The binder covered a mostly helical face of the BRCT domain of DNA ligase from Mesoplasma florum, where aromatic and aliphatic side chains lay among charged ones. The binder was a nanobody of 120 residues. Every structure and binding outcome described here was computed, and none was measured.

Target sequence: NTESTISEKSFVITGTLSESRDYFKDIIELNNGKVIGSVSKKTDYVLAGENAGSKLTKAEELNVKVINEEEFFAILKGE

Starting nanobody: QVQLQESGGGLVQAGGSLRLSCAASGSIDDFNHMGWYRQAPGKQRELVAHSIGGDQTAYADSVKGRFTISRDNAKNTVYLQMNSLKPEDTAVYYCNAISVSGYGRPTHYWGQGTQVTVSS

Backbone model:
């Protein structure tokens, strides 16, 4: 199957990552994912870097899955 | 330490083709993500094509059907076959590779770029 593992999935990006937010946003969007600005119960993932703050707290409150960069690339690869 | 070197750029007439190569010196495992970006003067760098794990690819809408990314893992090389080139494809093309070690933040590698100029 050629469809990306993150197709139609929504992401909130927070914290300090190894590259800019636009770098990750471009990858997500190229693979038919969506980047949104706030966490809701419909959010599929929070991609969290260092010092992620209140968006992590919101993700925990709403049972939204939080992933780091390594996990993001593993998901993208289908692992 | 991995270094990336792009090649294959040049001047080509609209409608023509070029094949870019990005060779990695040093060791990159088979699961690195590799991609091509481009940047025209005065514009932001944009992601053009991405190879995920060697068999999944994604393309910007502006290049779908015209560009094909491929990899040769034995040579640690990624290619971008560019067909039906247009003047708006004129840019410096950069190779990007991501090494995911499993024990820290991914390491990102960037090449120095190769110029592609498409004349009308």
């Amino acid at each position: 199957n050629t469809e990306s593992t993150i197709s139609e999935k929504s992401f909130v990006i927070t914290g300090t990552l190894s590259e800019s937010r636009d770098y990750f946003k471009d990858i997500i969007e190229l693979n038919n994912g969506k980047v949104i600005g706030s966490v809701s119960k419909k959010t599929d993932y929070v991609l969290a870097g260092e010092n992620a703050g209140s968006k992590l707290t919101k993700a925990e409150e709403l049972n939204v899955k939080v992933i780091n960069e390594e996990e993001f690339f593993a998901i993208l690869k289908g692992e | 330490q991995v270094q990336l070197q792009e090649s294959g750029g040049g001047l080509v007439q609209a409608g023509g083709s070029l094949r870019l190569s990005c060779a990695a010196s040093g060791s990159i495992d088979d699961f690195n993500h590799m991609g091509w970006y481009r940047q025209a003067p005065g514009k932001q760098r944009e992601l053009v094509a991405h190879s995920i794990g060697g068999d999944q690819t994604a393309y910007a809408d502006s290049v779908k059907g015209r560009f094909t990314i491929s990899r040769d893992n034995a040579k640690n090389t990624v290619y971008l076959q560019m067909n039906s080139l247009k003047p708006e494809d004129t840019a410096v093309y950069y190779c990007n590779a991501i090494s995911v070690s499993g024990y820290g933040r991914p390491t990102h590698y960037w090449g120095q770029g190769t110029q592609v100029t498409v004349s009308s």

Numbering runs sequentially along each chain and follows no antibody scheme. At the start, the nanobody's CDR3 lay over the target's Tyr23, Glu69, Glu70 and Phe73, while CDR2 reached Ile27, Leu30, Leu76 and Lys77. Each mutant was made from the running best nanobody and compared with it.

The first mutant changed asparagine 32 to aspartate in CDR1, with isoleucine 98 to tyrosine and proline 106 to alanine in CDR3. What these mutations did, basically, was boost predicted binding. Previously without a steady partner, position 32 formed a salt bridge with the target's Lys77. Tyr98 still lay against the target's Phe73 and added a hydrogen bond to Glu69, while Ala106 gave up the proline's packing on both. The pose also shifted, so no single mutation could be credited. This became the running best.

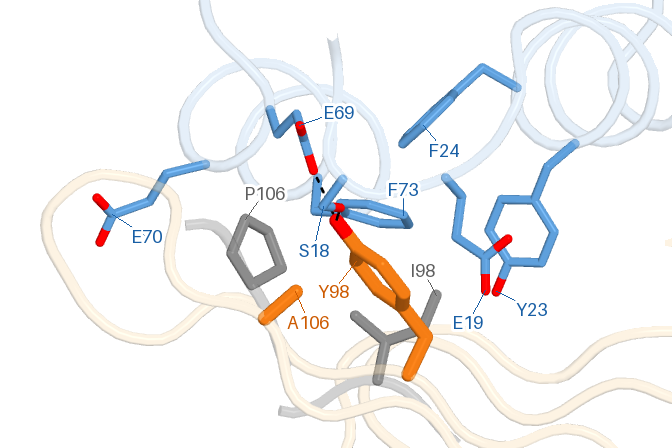
Isoleucine 98 to tyrosine and proline 106 to alanine near the target's Glu69 and Phe73, with old side chains gray, new ones orange and target residues blue. The close-ups each come from a single predicted structure, whose polar contacts are dashed; a bond that most other predictions lack is treated as absent in the text.

Applied to the running best, asparagine 96 to methionine in CDR3 strongly disfavored predicted binding. The asparagine had rested against the target's Tyr23 and hydrogen-bonded to it, whereas the mutant could not be placed reliably. A longer, nonpolar side chain apparently suited this spot poorly.

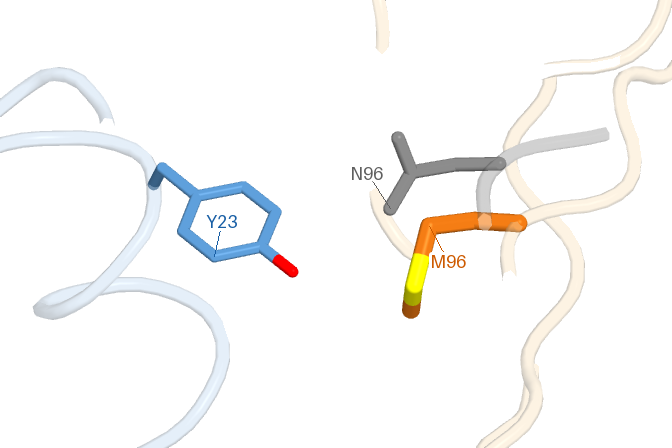
Asparagine 96 to methionine beside the target's Tyr23.

Combining histidine 50 to valine in CDR2 with valine 100 to lysine and alanine 106 to asparagine gave, by the model's reckoning, a weaker binder. Val50 kept touching the target's Leu30 but could not replace the histidine's hydrogen bond to Asn31, a possible cost. Lys100 lay against the target's Glu70 without forming a salt bridge, and Asn106 found no steady partner.

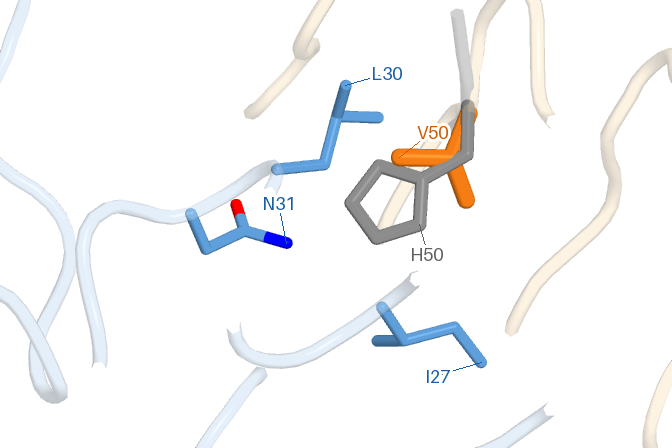
Histidine 50 to valine near the target's Ile27, Leu30 and Asn31.

What tyrosine 59 to tryptophan in CDR2 and glycine 104 to histidine in CDR3 did was reduce predicted binding. Position 59 traded a glancing contact with the target's Leu30 for packing on Asn1, and position 104 remained unengaged. The contacts did not explain the decline.

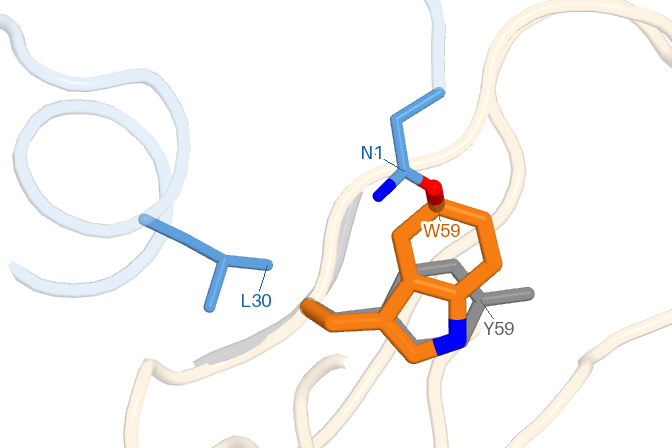
Tyrosine 59 to tryptophan near the target's Asn1 and Leu30.

Applied together, histidine 33 to leucine in CDR1, asparagine 96 to arginine and glycine 104 to asparagine heavily disfavored binding in the model. Leu33 preserved packing on the target's Ile27 and Phe73, and Asn104 made no lasting contact. Arg96 reached the target's Glu19 with a salt bridge but lost the hydrogen bond to Tyr23, again suggesting trouble with long side chains here.

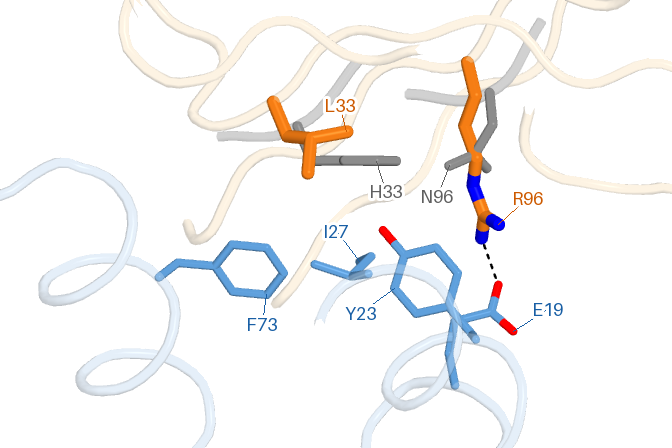
Histidine 33 to leucine and asparagine 96 to arginine among the target's Glu19, Tyr23, Ile27 and Phe73.

With tyrosine 59 to asparagine, asparagine 96 to aspartate and alanine 106 to asparagine, the mutant was computed to bind about as well as the running best. Aspartate, close to asparagine in size, retained the hydrogen bond to the target's Tyr23, which may be why it was tolerated. Asn59 only brushed the target's Leu30, and Asn106 gained hydrogen bonds to Ser18 and Glu69. The running best stayed unchanged.

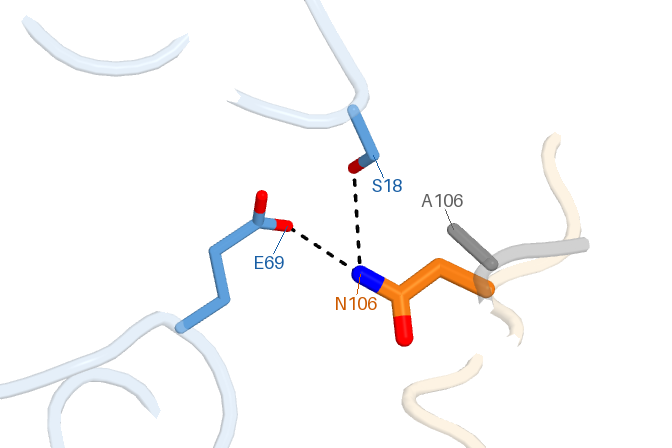
Alanine 106 to asparagine beside the target's Ser18 and Glu69.

Within CDR2, what histidine 50 to phenylalanine and isoleucine 52 to valine did was lower predicted binding. Phe50 moved from the target's Leu30 and Asn31 to Ile27 and Leu76, forfeiting the hydrogen bond. The shorter Val52 still met the target's Lys77 but no longer Phe73 or Leu76. Either loss could have mattered.

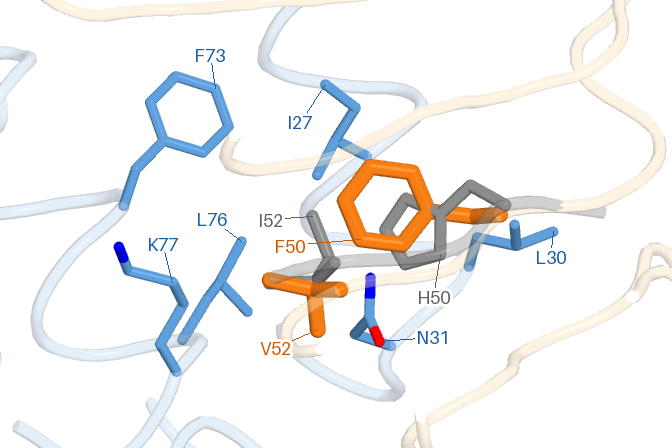
Histidine 50 to phenylalanine and isoleucine 52 to valine near the target's Asn31, Phe73, Leu76 and Lys77.

Applied to the running best, glutamine 56 to tyrosine in CDR2 with tyrosine 98 to isoleucine was roughly neutral for predicted binding. Position 56 exchanged a hydrogen bond to the backbone of the target's Lys77 for one to Asn31, and leaned on Ser4. Ile98 kept the target's Phe73 but lost the bond to Glu69. The pose shifted, and new contacts may have offset the losses. Neither mutation was kept.

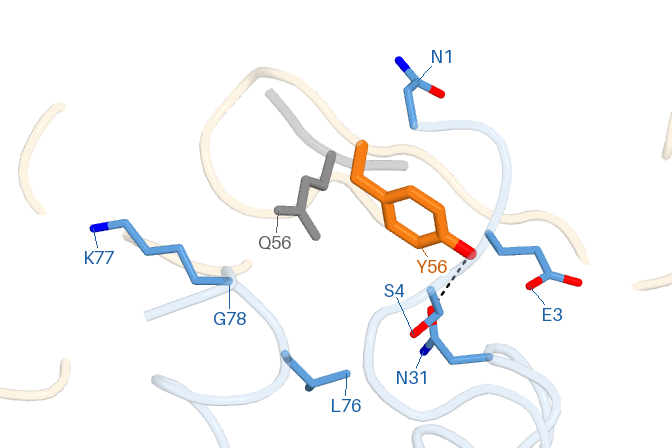
Glutamine 56 to tyrosine near the target's Ser4, Asn31 and Lys77.

By the model's reckoning, the alanine 58 to glycine mutant was about as good a binder as the running best. Removing this CDR2 methyl group left only a faint contact with the target's Leu30, so that packing probably contributed little. Alanine was retained.

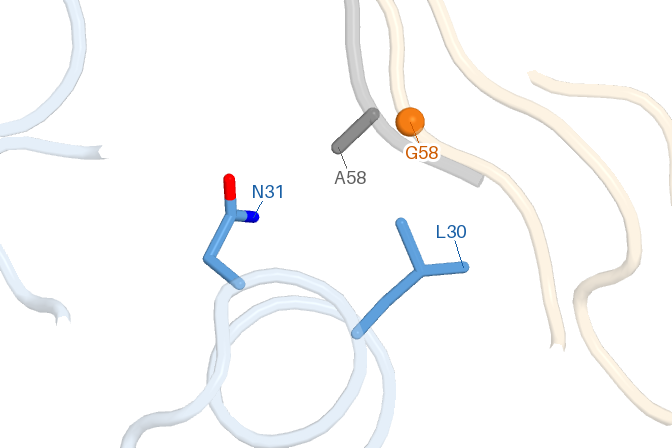
Alanine 58 to glycine beside the target's Leu30 and Asn31.

What alanine 58 to tyrosine and tyrosine 98 to leucine did, basically, was weaken modelled binding. Tyr58 spread beyond the target's Leu30 to Ser4 and Asn31. Leu98 lay on the target's Tyr23 and Phe73 but had no hydroxyl for Glu69. That loss was an incomplete explanation, since isoleucine had been tolerated in different company.

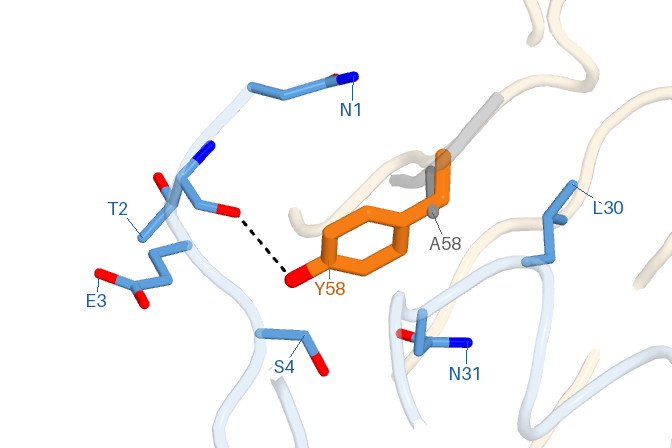
Alanine 58 to tyrosine near the target's Ser4, Leu30 and Asn31.

Applied alone, isoleucine 52 to leucine favored predicted binding. Leucine continued to pack on the target's Leu76 and Lys77, while the nanobody's Tyr98 gained contact with the target's Phe24 and the backbone of Gly102 bonded to Glu70. Moving the side chain's branch point outward may have let the loops settle more comfortably. This became the running best.

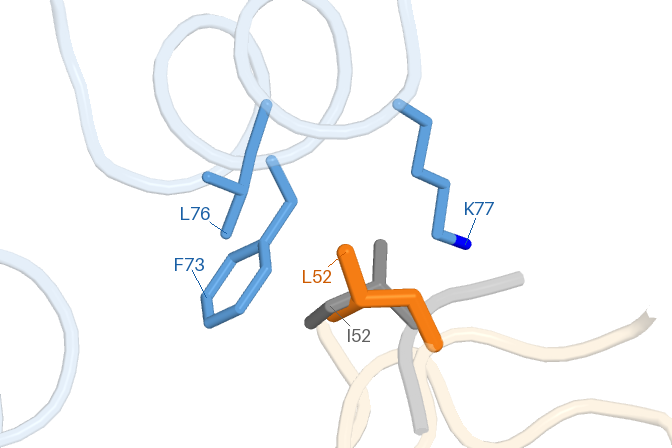
Isoleucine 52 to leucine among the target's Phe73, Leu76 and Lys77.

The mutant carrying threonine 57 to asparagine in CDR2 and asparagine 96 to lysine was, by the model's reckoning, a far weaker binder. Position 57 lost only a marginal contact with the target's Asn1. Like arginine, Lys96 paired with the target's Glu19 and dropped the hydrogen bond to Tyr23, making it the likelier cause.

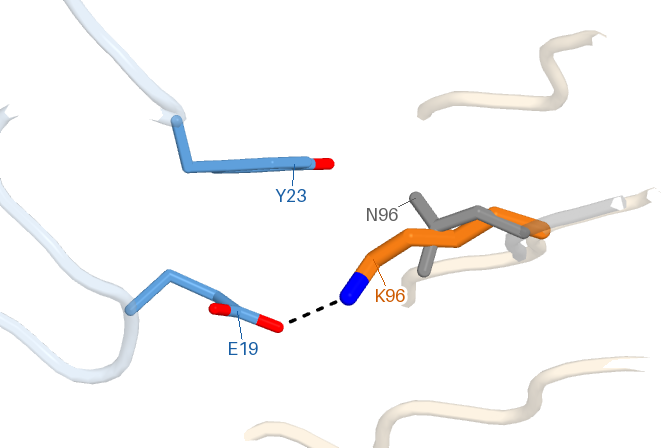
Asparagine 96 to lysine near the target's Glu19 and Tyr23.

What aspartate 32 to asparagine, threonine 57 to histidine and alanine 58 to tyrosine did was sharply reduce predicted binding. No trustworthy pose emerged, so the new contacts were unknown. The charge that had paired with the target's Lys77 was gone, and larger rings had been added near Asn1 and Leu30, but these effects could not be separated.

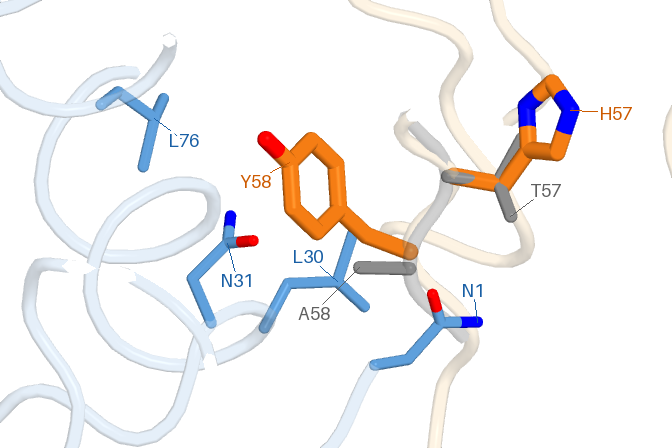
Alanine 58 to tyrosine and threonine 57 to histidine, overlaid on the earlier design's pose near the target's Asn1 and Leu30.

Applied to CDR3, threonine 107 to serine with histidine 108 to serine favored binding in the model. Position 107 had no steady partner before or after, and Ser108 preserved the histidine's hydrogen bond to the target's Glu19. In the framework, the nanobody's Trp110 regained a hydrogen bond to that glutamate, and Tyr37 returned to the target's Tyr23. The smaller side chains perhaps allowed a closer approach. Both were carried into the running best.

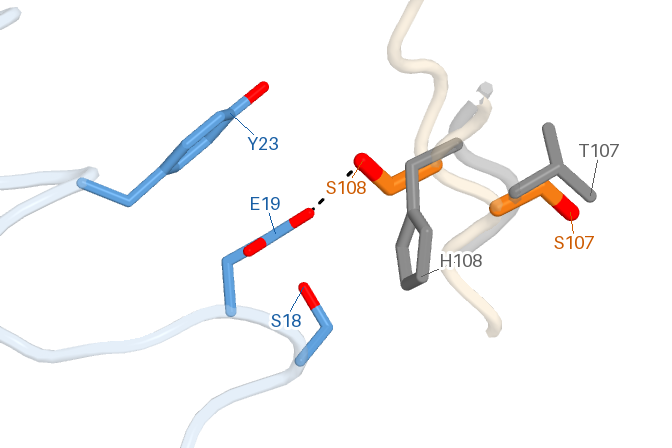
Histidine 108 to serine and threonine 107 to serine near the target's Ser18, Glu19 and Tyr23.

With tyrosine 98 to aspartate and serine 108 to glycine, the mutant was predicted to be a much weaker binder. Asp98 hydrogen-bonded to the target's Tyr23 and still touched Phe73, but lost Phe24 and Glu69, and its charge plausibly fitted badly among aromatic and acidic neighbors. Gly108 lacked the hydroxyl that had held the target's Glu19.

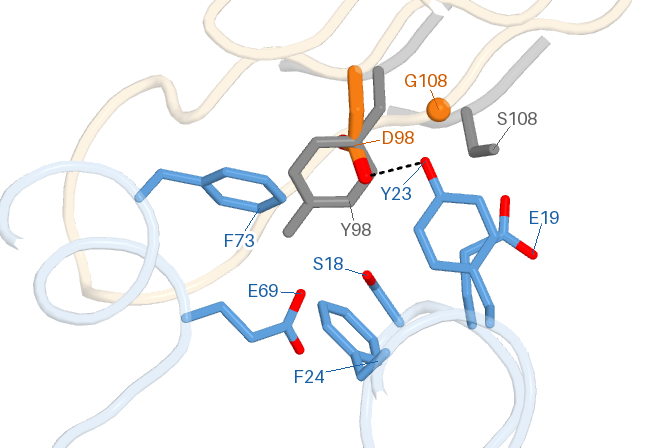
Tyrosine 98 to aspartate and serine 108 to glycine near the target's Glu19, Tyr23, Phe24, Glu69 and Phe73.

What alanine 58 to tyrosine and glycine 102 to serine did was leave predicted binding about as it was. Tyr58 again reached the target's Ser4, Leu30 and Asn31, while position 102 lost its backbone hydrogen bond to Glu70. The tyrosine could thus be accommodated, although neither mutation was adopted.

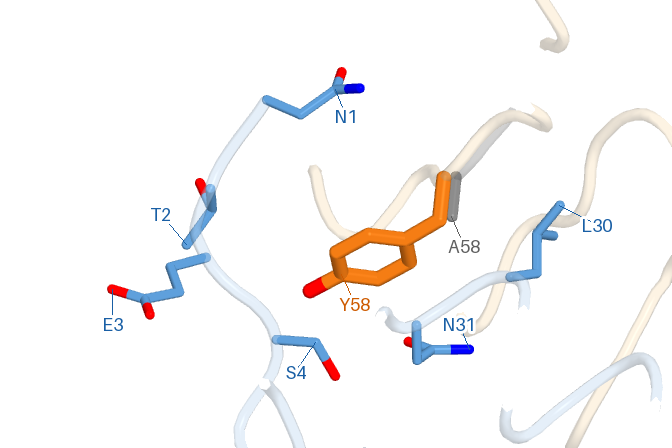
Alanine 58 to tyrosine alongside the target's Ser4, Leu30 and Asn31.

Applied to the running best, threonine 57 to valine with glycine 102 to arginine was close to binding-neutral in the model. Val57 skimmed the target's Asn1, as threonine had. Arg102 gave up the backbone bond to the target's Glu70 and formed no salt bridge, so a nearby opposite charge brought no evident benefit. The pair was set aside.

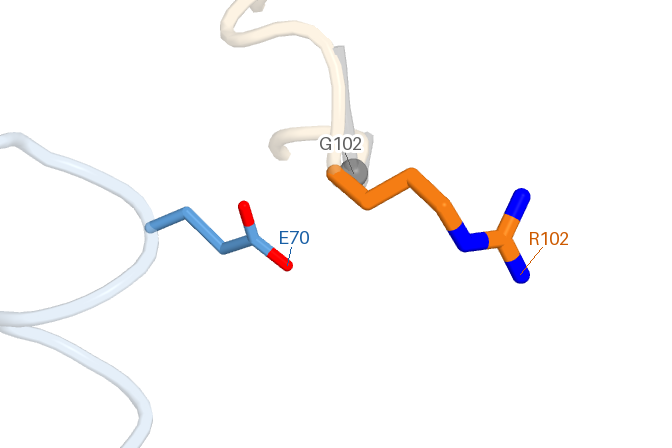
Glycine 102 to arginine beside the target's Glu70.

The mutant with asparagine 96 to tryptophan and alanine 106 to asparagine was, by the model's reckoning, far weaker than the running best. Trp96 lay against the target's Tyr23 without the hydrogen bond, and the nanobody's His50 lost its bond to Asn31. Asn106 only grazed the target and had been tolerated once before, which pointed toward the bulky tryptophan.

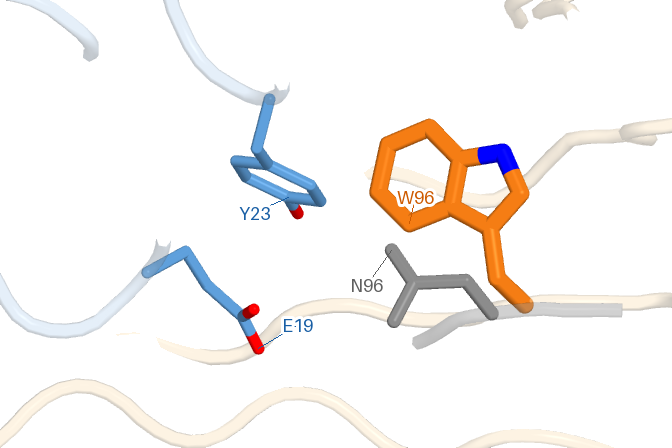
Asparagine 96 to tryptophan near the target's Glu19 and Tyr23.

What valine 100 to isoleucine did, basically, was leave predicted binding where it stood. Both side chains rested on the target's Glu69 and Glu70, so the extra carbon apparently found nothing useful to do. Valine remained.

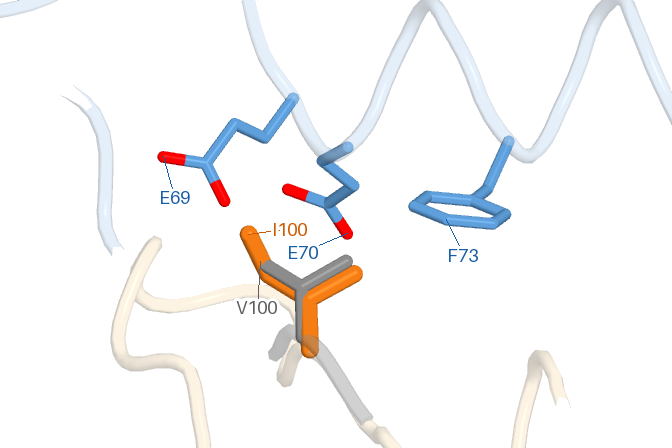
Valine 100 to isoleucine near the target's Glu69, Glu70 and Phe73.

The best design overall therefore carried Asp32, Leu52, Tyr98, Ala106, Ser107 and Ser108. It had a confidently modelled interface and was predicted to bind far better than the starting nanobody.

Final nanobody: QVQLQESGGGLVQAGGSLRLSCAASGSIDDFDHMGWYRQAPGKQRELVAHSLGGDQTAYADSVKGRFTISRDNAKNTVYLQMNSLKPEDTAVYYCNAYSVSGYGRASSYWGQGTQVTVSS

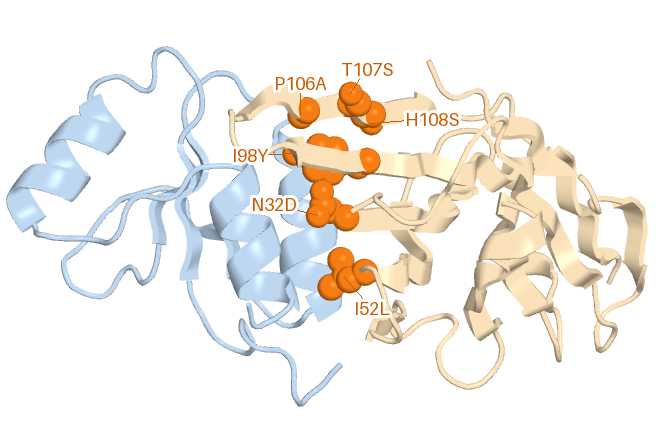
The final complex, with the target pale blue, the binder pale orange and side chains that differ from the start as orange spheres.

Against this target, the predictions most clearly favored a short polar side chain at binder position 96, asparagine or possibly aspartate, hydrogen-bonded to the target's Tyr23. They preferred leucine at 52 against the target's Phe73, Leu76 and Lys77. Judging from combined mutations, they also favored tyrosine at 98 to span the aromatic patch and reach Glu69, aspartate at 32 facing Lys77, histidine at 50 bonding to Asn31, and serine at 108 holding Glu19. The nanobody's framework residues Tyr37, Leu47 and Trp110 completed the cover over the target's helix from Tyr23 to Leu30.

Binder positions 57, 58, 100 and 102 accepted some substitutions without predicted gain. The changes to avoid were long or bulky side chains at 96, even those offering a salt bridge, and probably a negative charge at 98 or the loss of hydrogen bonding at 50 and 108.